# Side-chain changes in a minibinder against FlgB

The target is FlgB from Planctomycetota, a rod protein of the flagellar basal body. Its site is largely helical, with hydrophobic surfaces bordered by polar and charged side chains.

Target sequence: MDLLSPIPDNLTELLMKIIRFTELRRDVLYRNMHNTRTPGFIPQDMPVLEFVGVLNGAIAEHLQSRRLLFCDTENIRFGPNSTMEVRPQPDPDAQALLERNRDEYLQLQVNKLLENSLNRKIAKELLTLKCGAPLGVGRLSIAETTAHDGLLDDLSSPDETTD

Starting binder, 88 residues: MKKKKKKKKLKKELKKLMFEAMEEALDDIEEDVMKFFEKKDNKGDKETKKKLKKWLKKRKKNLDEVVKKMSIFAEPLLKFFLKEIEED

Predicted structure:
């Protein structure tokens, strides 16, 4: 690995994986929230416990050998170019609530969204602190506002899911 | 500055970061909840809306407990972050 290039270090790679996982999970949870009256809808969630295990394993390997390894799990696959594919799974506890008590179902989904948002924001703040590029003030250009919104919206489509 | 003082100061900054992140998360989620009930299919759900708003308001009053319950995903990360910065 070339130490003189701006290749992400292991901490940065781990933070980027967390941000990606929470972005993917947000889309699934918004879908659950917005389908409370959809006949036949089966609520899903991302494999959070598997991902926590992946993180713990990656941290342990880094501490032992200074290599960052992300090992595939049943529902999480890692590929070339730092790609990660995550398969949502049916959430049977949420499914039972959806049939029995819509109010508690919505509260569950909102609670999951809150947890997910907290962890995403922490990872983003740590990435900012780590990279030493804290100055969004000097980077609030017109081009940033337009291009940045378009790229993020295309990946997650937040306007359609949050509306 | 000694390592112990730098690490203690960093831990305080990370705790502040977590509380600020939770406040922002609560505000963002509250906005999403209000937008949900403004949609045509959900406008009739006034009692559900009241229950969720009350629930969110209670969580805003208990930020310390909420952060502890929801930071499981972040605590391994924070420990890792602190260790990497300490070694630098």
């Amino acid at each position: 690995m070339d130490l003189l290039s701006p290749i992400p270090d292991n901490l940065t790679e781990l933070l980027m994986k967390i941000i990606r996982f929470t972005e993917l999970r947000r889309d699934v949870l918004y879908r659950n929230m917005h389908n409370t009256r959809t006949p036949g809808f089966i609520p899903q969630d991302m494999p959070v416990l598997e991902f926590v295990g992946v993180l713990n394993g990656a941290i342990a390997e880094h501490l032992q050998s200074r290599r960052l390894l992300f090992c595939d799990t049943e529902n999480i696959r890692f590929g070339p170019n730092s790609t990660m594919e995550v398969r949502p799974q049916p959430d049977p506890d949420a499914q039972a609530l959806l049939e029995r008590n819509r109010d508690e179902y919505l509260q569950l989904q909102v609670n999951k969204l809150l947890e997910n948002s907290l962890n995403r924001k922490i990872a983003k703040e740590l990435l900012t602190l780590k990279c030493g590029a804290p100055l969004g003030v000097g980077r609030l250009s017109i081009a940033e506002t337009t291009a940045h919104d378009g790229l993020l919206d295309d990946l997650s489509s937040p306007d359609e899911t949050t509306d | 500055m000694k390592k112990k003082k730098k690490k203690k100061k960093l831990k305080k900054e990370l705790k502040k970061l977590m509380f600020e992140a939770m406040e922002e998360a609560l505000d963002d989620i509250e906005e999403d909840v209000m937008k949900f009930f403004e949609k045509k299919d959900n406008k009739g759900d006034k009692e559900t809306k009241k229950k969720l708003k009350k629930w969110l308001k209670k969580r805003k009053k208990n930020l310390d407990e909420v952060v502890k319950k929801m930071s499981i995903f972040a605590e391994p990360l924070l420990k890792f972050f602190l260790k990497e910065i300490e070694e630098d």

The structures and binding outcomes described here are all computed, not measured. Each design changes the template, the best binder so far, and is compared with it.

## The hydrophobic patch near target Phe51

The first design carries p.Phe73Ile. Binder Phe73, in helix 4, rests against target Ile18, Phe21, Phe51, Val52, Leu55 and Asn119. Predicted binding is unchanged, so the template stays. Isoleucine keeps these partners except Phe21, suggesting that a branched aliphatic group can stand in for the ring.

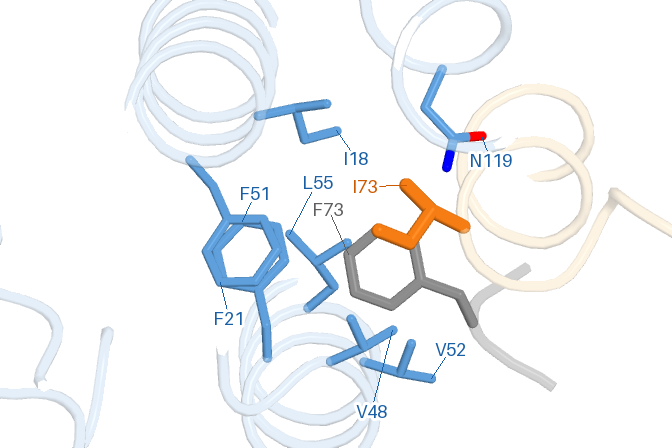
The p.Phe73Ile change near target Ile18, Phe21, Phe51 and Leu55, with the old side chain gray, the new one orange and target residues blue. Each close-up shows one of several predicted models, with close polar atoms joined by dashes; the discussion ignores those that don't recur across predictions.

With p.Phe73Tyr, the same ring gains a hydroxyl. Predicted binding is again about the same, and phenylalanine is retained. The binder shifts and tyrosine touches only target Val52 and Asn119, so the contacts do not explain this tolerance.

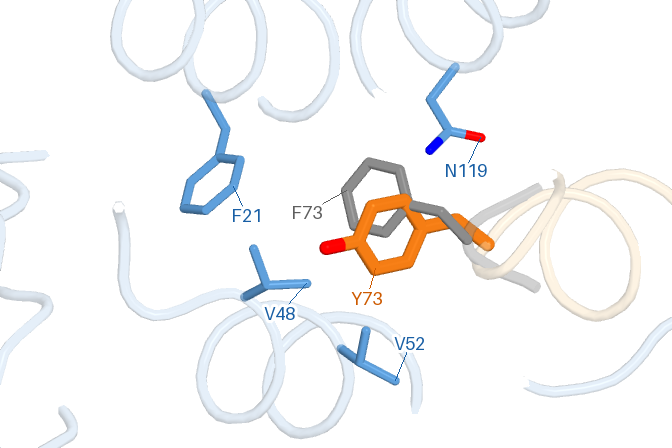
The p.Phe73Tyr change near target Phe21, Val48, Val52 and Asn119.

## Around target Ile122 and the flanking surfaces

The next design combines p.Leu17Ile, p.Lys51Pro and p.Lys83Glu. Binder Leu17 lies against target Ile122 and Glu125, Lys51 forms a salt bridge with target Asp103, and Lys83 touches target Leu63. This design is predicted to bind more weakly and is dropped. Ile17 loses Ile122, the salt bridge disappears, and Glu83 only grazes Leu63. Proline may also disturb helix 2, but no single cause is isolated.

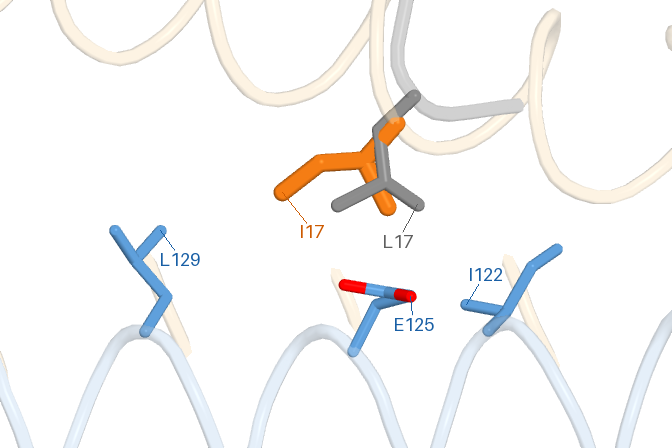
The p.Leu17Ile change near target Ile122, Glu125 and Leu129.

The change p.Ser71Ala alters a binder loop residue that brushes target Leu118 and Asn119. Predicted binding is improved, and this design becomes the template. Ala71 makes only light contact, now also with target Ile122. However, the binder shifts: its Ile72 backbone hydrogen-bonds to target Asn119, while its Ala21 and Ala25 meet target Lys121 and Leu118, respectively. Removing a hydroxyl beside nonpolar residues may allow closer seating.

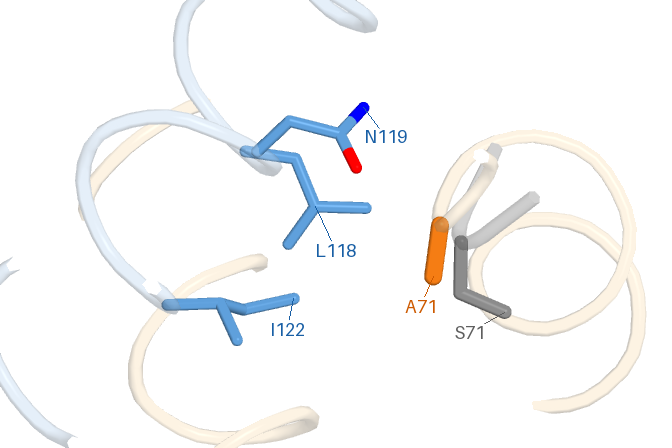
The p.Ser71Ala change near target Leu118, Asn119 and Ile122.

Another design joins p.Met22Val, p.Leu77Tyr and p.Phe81His. Binder Met22 contacts target Leu114 and Leu118; Leu77 contacts target Leu14, Leu15 and Ile18; and Phe81 contacts target Leu11, Leu129 and Lys130. Predicted binding is unchanged, and none is adopted. Val22 keeps only Leu118, and His81 has no stable partner. Tyr77 reaches target Leu11, Leu15 and Leu126, perhaps compensating for the lost phenylalanine.

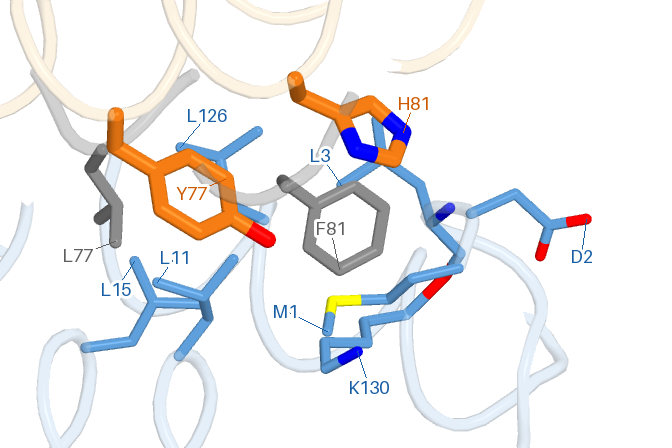
The p.Leu77Tyr and p.Phe81His changes near target Leu11, Leu15, Leu126 and Lys130.

In helix 1, p.Met22Ile, p.Glu24Asp and p.Leu26Met are made together. Binder Met22 and Leu26 share target Leu114, with Met22 also on Leu118, while Glu24 touches target Lys121 and pairs with Arg139. Predicted binding is reduced, leaving the template in place. Met26 keeps Leu114 and Ile22 loses it, although the preceding design tolerates that loss. Asp24 gives up the salt bridge and sits near target Glu125, where repulsion may contribute.

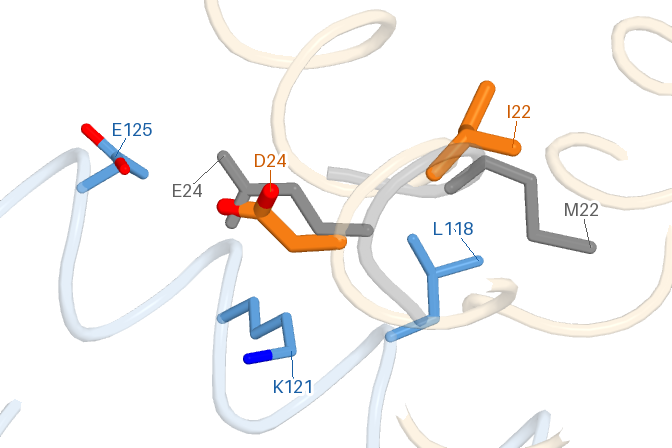
The p.Glu24Asp and p.Met22Ile changes near target Leu118, Lys121 and Glu125.

## Along the target helix bearing Asn119

The changes p.Leu52Ile, p.Ile72Asn and p.Glu87Asp span the interface. Binder Leu52 touches target Gln107 and Val110, Ile72 lies on target Glu115 with a backbone hydrogen bond to Asn119, and Glu87 pairs with target Arg66. Weaker binding is predicted, and the set is discarded. Ile52 trades Gln107 for Leu106, Asn72 hydrogen-bonds to Glu115 instead of Asn119, and the shorter Asp87 loses Arg66. Either lost polar link could matter.

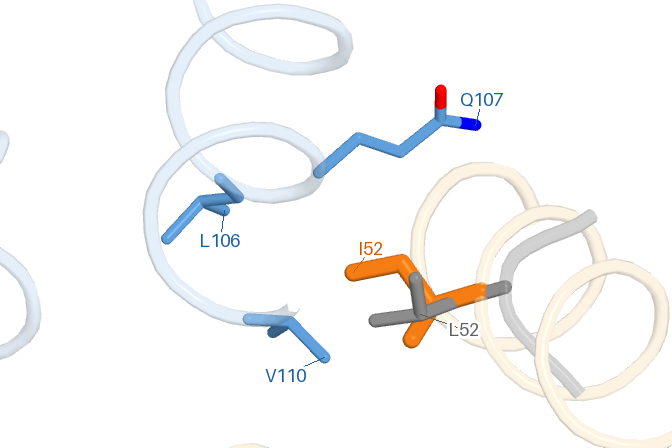
The p.Leu52Ile change near target Leu106, Gln107 and Val110.

Next come p.Glu13Asp, p.Ile29Val and p.Phe73Asn. Binder Glu13 has no lasting target contact, Ile29 touches target Leu113 and Leu114, and Phe73 covers the hydrophobic patch while its backbone bonds to target Asn119. Predicted binding is reduced, so the template stands. Asp13 remains free and Val29 keeps its partners, but Asn73 disengages, and binder residues 70 and 72 also lose their backbone bonds to Asn119. A small polar group facing this patch is the likeliest cause, though it is not tested alone.

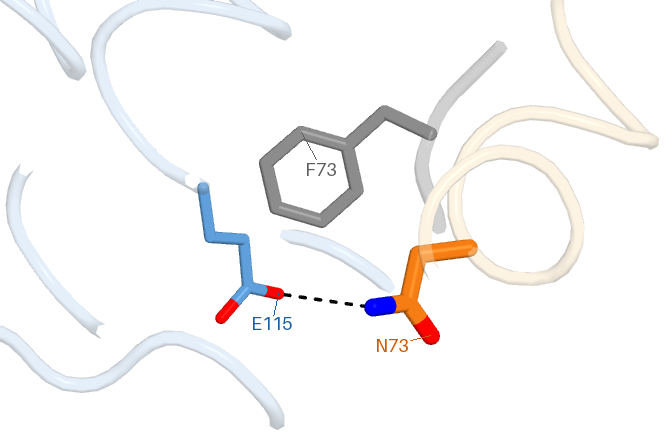
The p.Phe73Asn change, drawn with target Glu115.

The single change p.Leu14Asn replaces a helix 1 leucine that leans on target Leu126 and Leu129. The design is predicted to bind more weakly and is set aside. Asparagine finds no steady partner, probably because its amide is a poor match for these leucines.

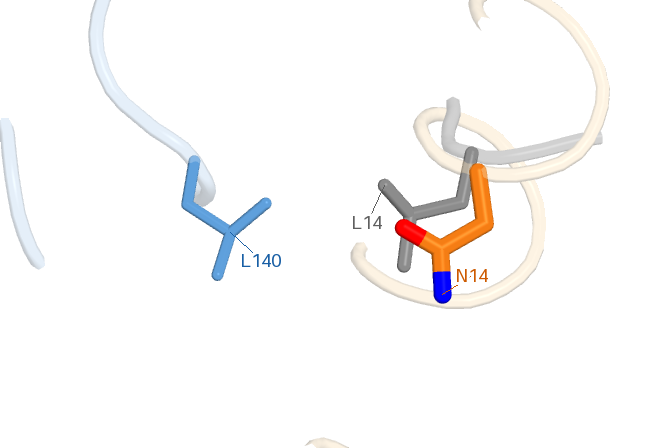
The p.Leu14Asn change, drawn with target Leu140.

A further design combines p.Asp28Glu, p.Met70Leu and p.Lys83Asp. Binder Asp28 forms a salt bridge with target Lys121, Met70 touches target Leu114 and Glu115 with a backbone bond to Asn119, and Lys83 rests on target Leu63. This design is predicted to bind more tightly and becomes the template. The longer Glu28 keeps the bridge, lies along Lys121 and hydrogen-bonds to target Ser117. Leu70 preserves methionine's contacts, while Asp83 adds a salt bridge to target Arg66. Better polar pairing is a plausible reason, but the credit cannot be divided.

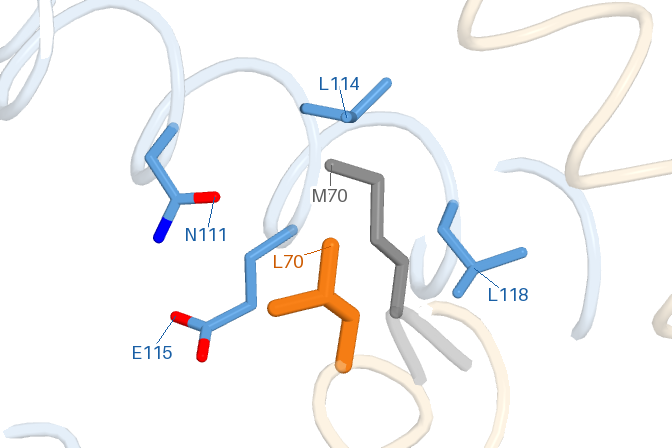
The p.Met70Leu change near target Asn111, Leu114, Glu115 and Leu118.

## The surfaces near target Phe21 and Lys121

With p.Phe73Met, a flexible chain replaces the ring that contacts target Ile18, Phe21, Phe51, Val52, Leu55 and Asn119. Predicted binding is reduced, and Phe73 stays. Methionine moves toward target Thr22 and Val48, leaving Ile18, Val52 and Leu55. Tyrosine also loses contacts, without penalty on an earlier template, so methionine's flexibility may matter more than the missing partners.

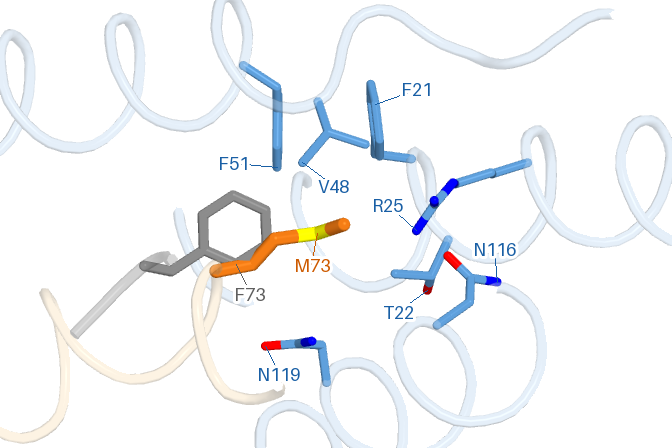
The p.Phe73Met change near target Phe21, Thr22, Val48 and Phe51.

The change p.Ala21Ile enlarges a helix 1 residue that sits against target Lys121. Predicted binding is sharply reduced, and alanine is kept. Ile21 adds target Ile122 and Glu125, but binder Leu17 loses target Ile122 and Leu126, and binder Ala25 loses target Leu118. The branched side chain probably wedges closely fitted helices apart.

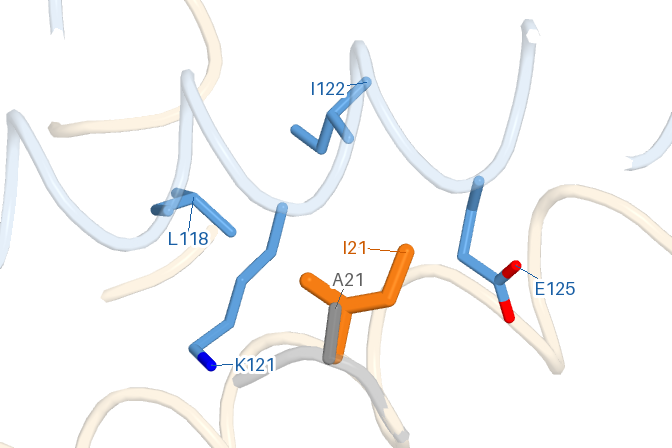
The p.Ala21Ile change near target Leu118, Lys121, Ile122 and Glu125.

## The end near target Val110 and His34

In helix 2, p.Trp55Phe shrinks a ring lying across target Gln107, Val110 and Asn111. Predicted binding is unchanged, so the template keeps tryptophan. Phenylalanine reaches the same residues, suggesting that the smaller ring suffices.

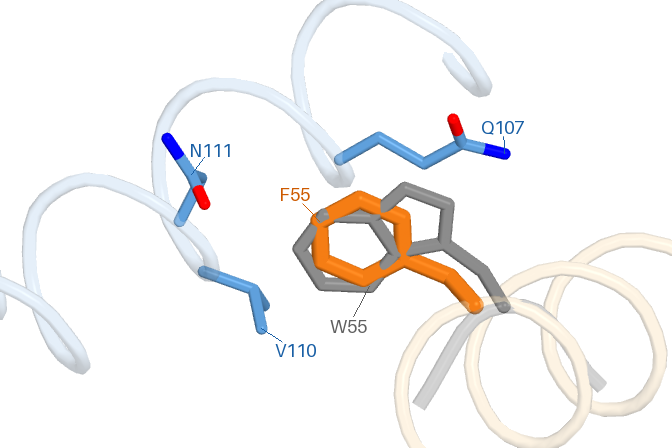
The p.Trp55Phe change near target Gln107, Val110 and Asn111.

That change recurs alongside p.Phe36Tyr and p.Phe81Tyr. Binder Phe36 touches target Met33, His34 and Leu106, and Phe81 touches target Leu11 and Leu126. Predicted binding stays level, and the set is not carried forward. Both tyrosines retain these partners, and Tyr36 adds a hydrogen bond to target Thr36, while Phe55 loses target Val110. The hydroxyls appear to fit without a net benefit for the set.

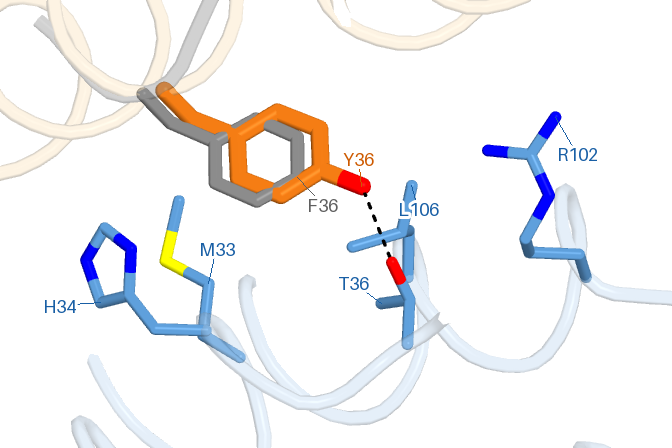
The p.Phe36Tyr change near target Met33, His34, Thr36 and Leu106.

The change p.Asp41Glu lengthens a binder loop residue that only skims target Arg37. Predicted binding is unchanged, and aspartate remains. A backbone hydrogen bond to Arg37 appears, but no salt bridge, so the extra length probably adds little.

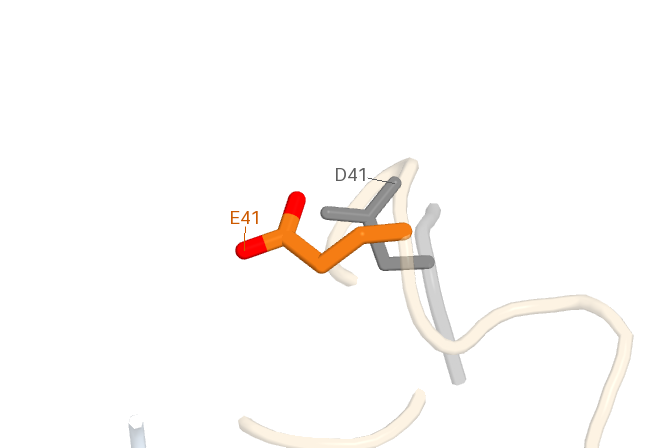
The p.Asp41Glu change, with no target residue close enough to be drawn.

## What the predictions favor

The best design carries p.Ser71Ala together with p.Asp28Glu, p.Met70Leu and p.Lys83Asp. It is predicted to bind more tightly than the starting binder, with a confidently modelled interface.

Final binder: MKKKKKKKKLKKELKKLMFEAMEEALDEIEEDVMKFFEKKDNKGDKETKKKLKKWLKKRKKNLDEVVKKLAIFAEPLLKFFLDEIEED

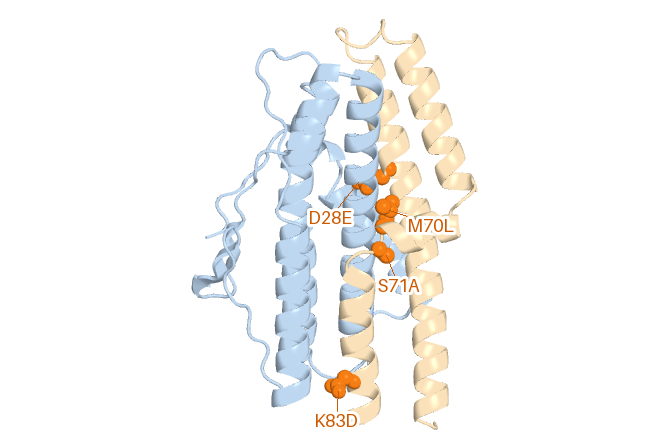
The final complex, with the target pale blue, the binder pale orange and side chains that differ from the start as orange spheres.

The predictions favor close hydrophobic packing along the target helix from Val110 to Leu129, with leucine at binder position 14 and small alanines at 21 and 71. Binder position 73 suits phenylalanine at the patch around target Phe51, with isoleucine and tyrosine tolerated on the starting template. Binder positions 36 and 55 accept more than one kind of aromatic ring.

Around this packing, the best model places backbone hydrogen bonds from binder residues 70, 72 and 73 to target Asn119. It also pairs binder Glu28 with target Lys121, binder Asp83 and Glu84 with target Arg66, and binder Lys51 with target Asp103.

Above all, the predictions argue against bulk at binder position 21. They also disfavor asparagine at 14 and methionine at 73 and, less certainly because other changes accompany them, asparagine at 72 or 73, proline at 51, and shortened acids at 24 and 87.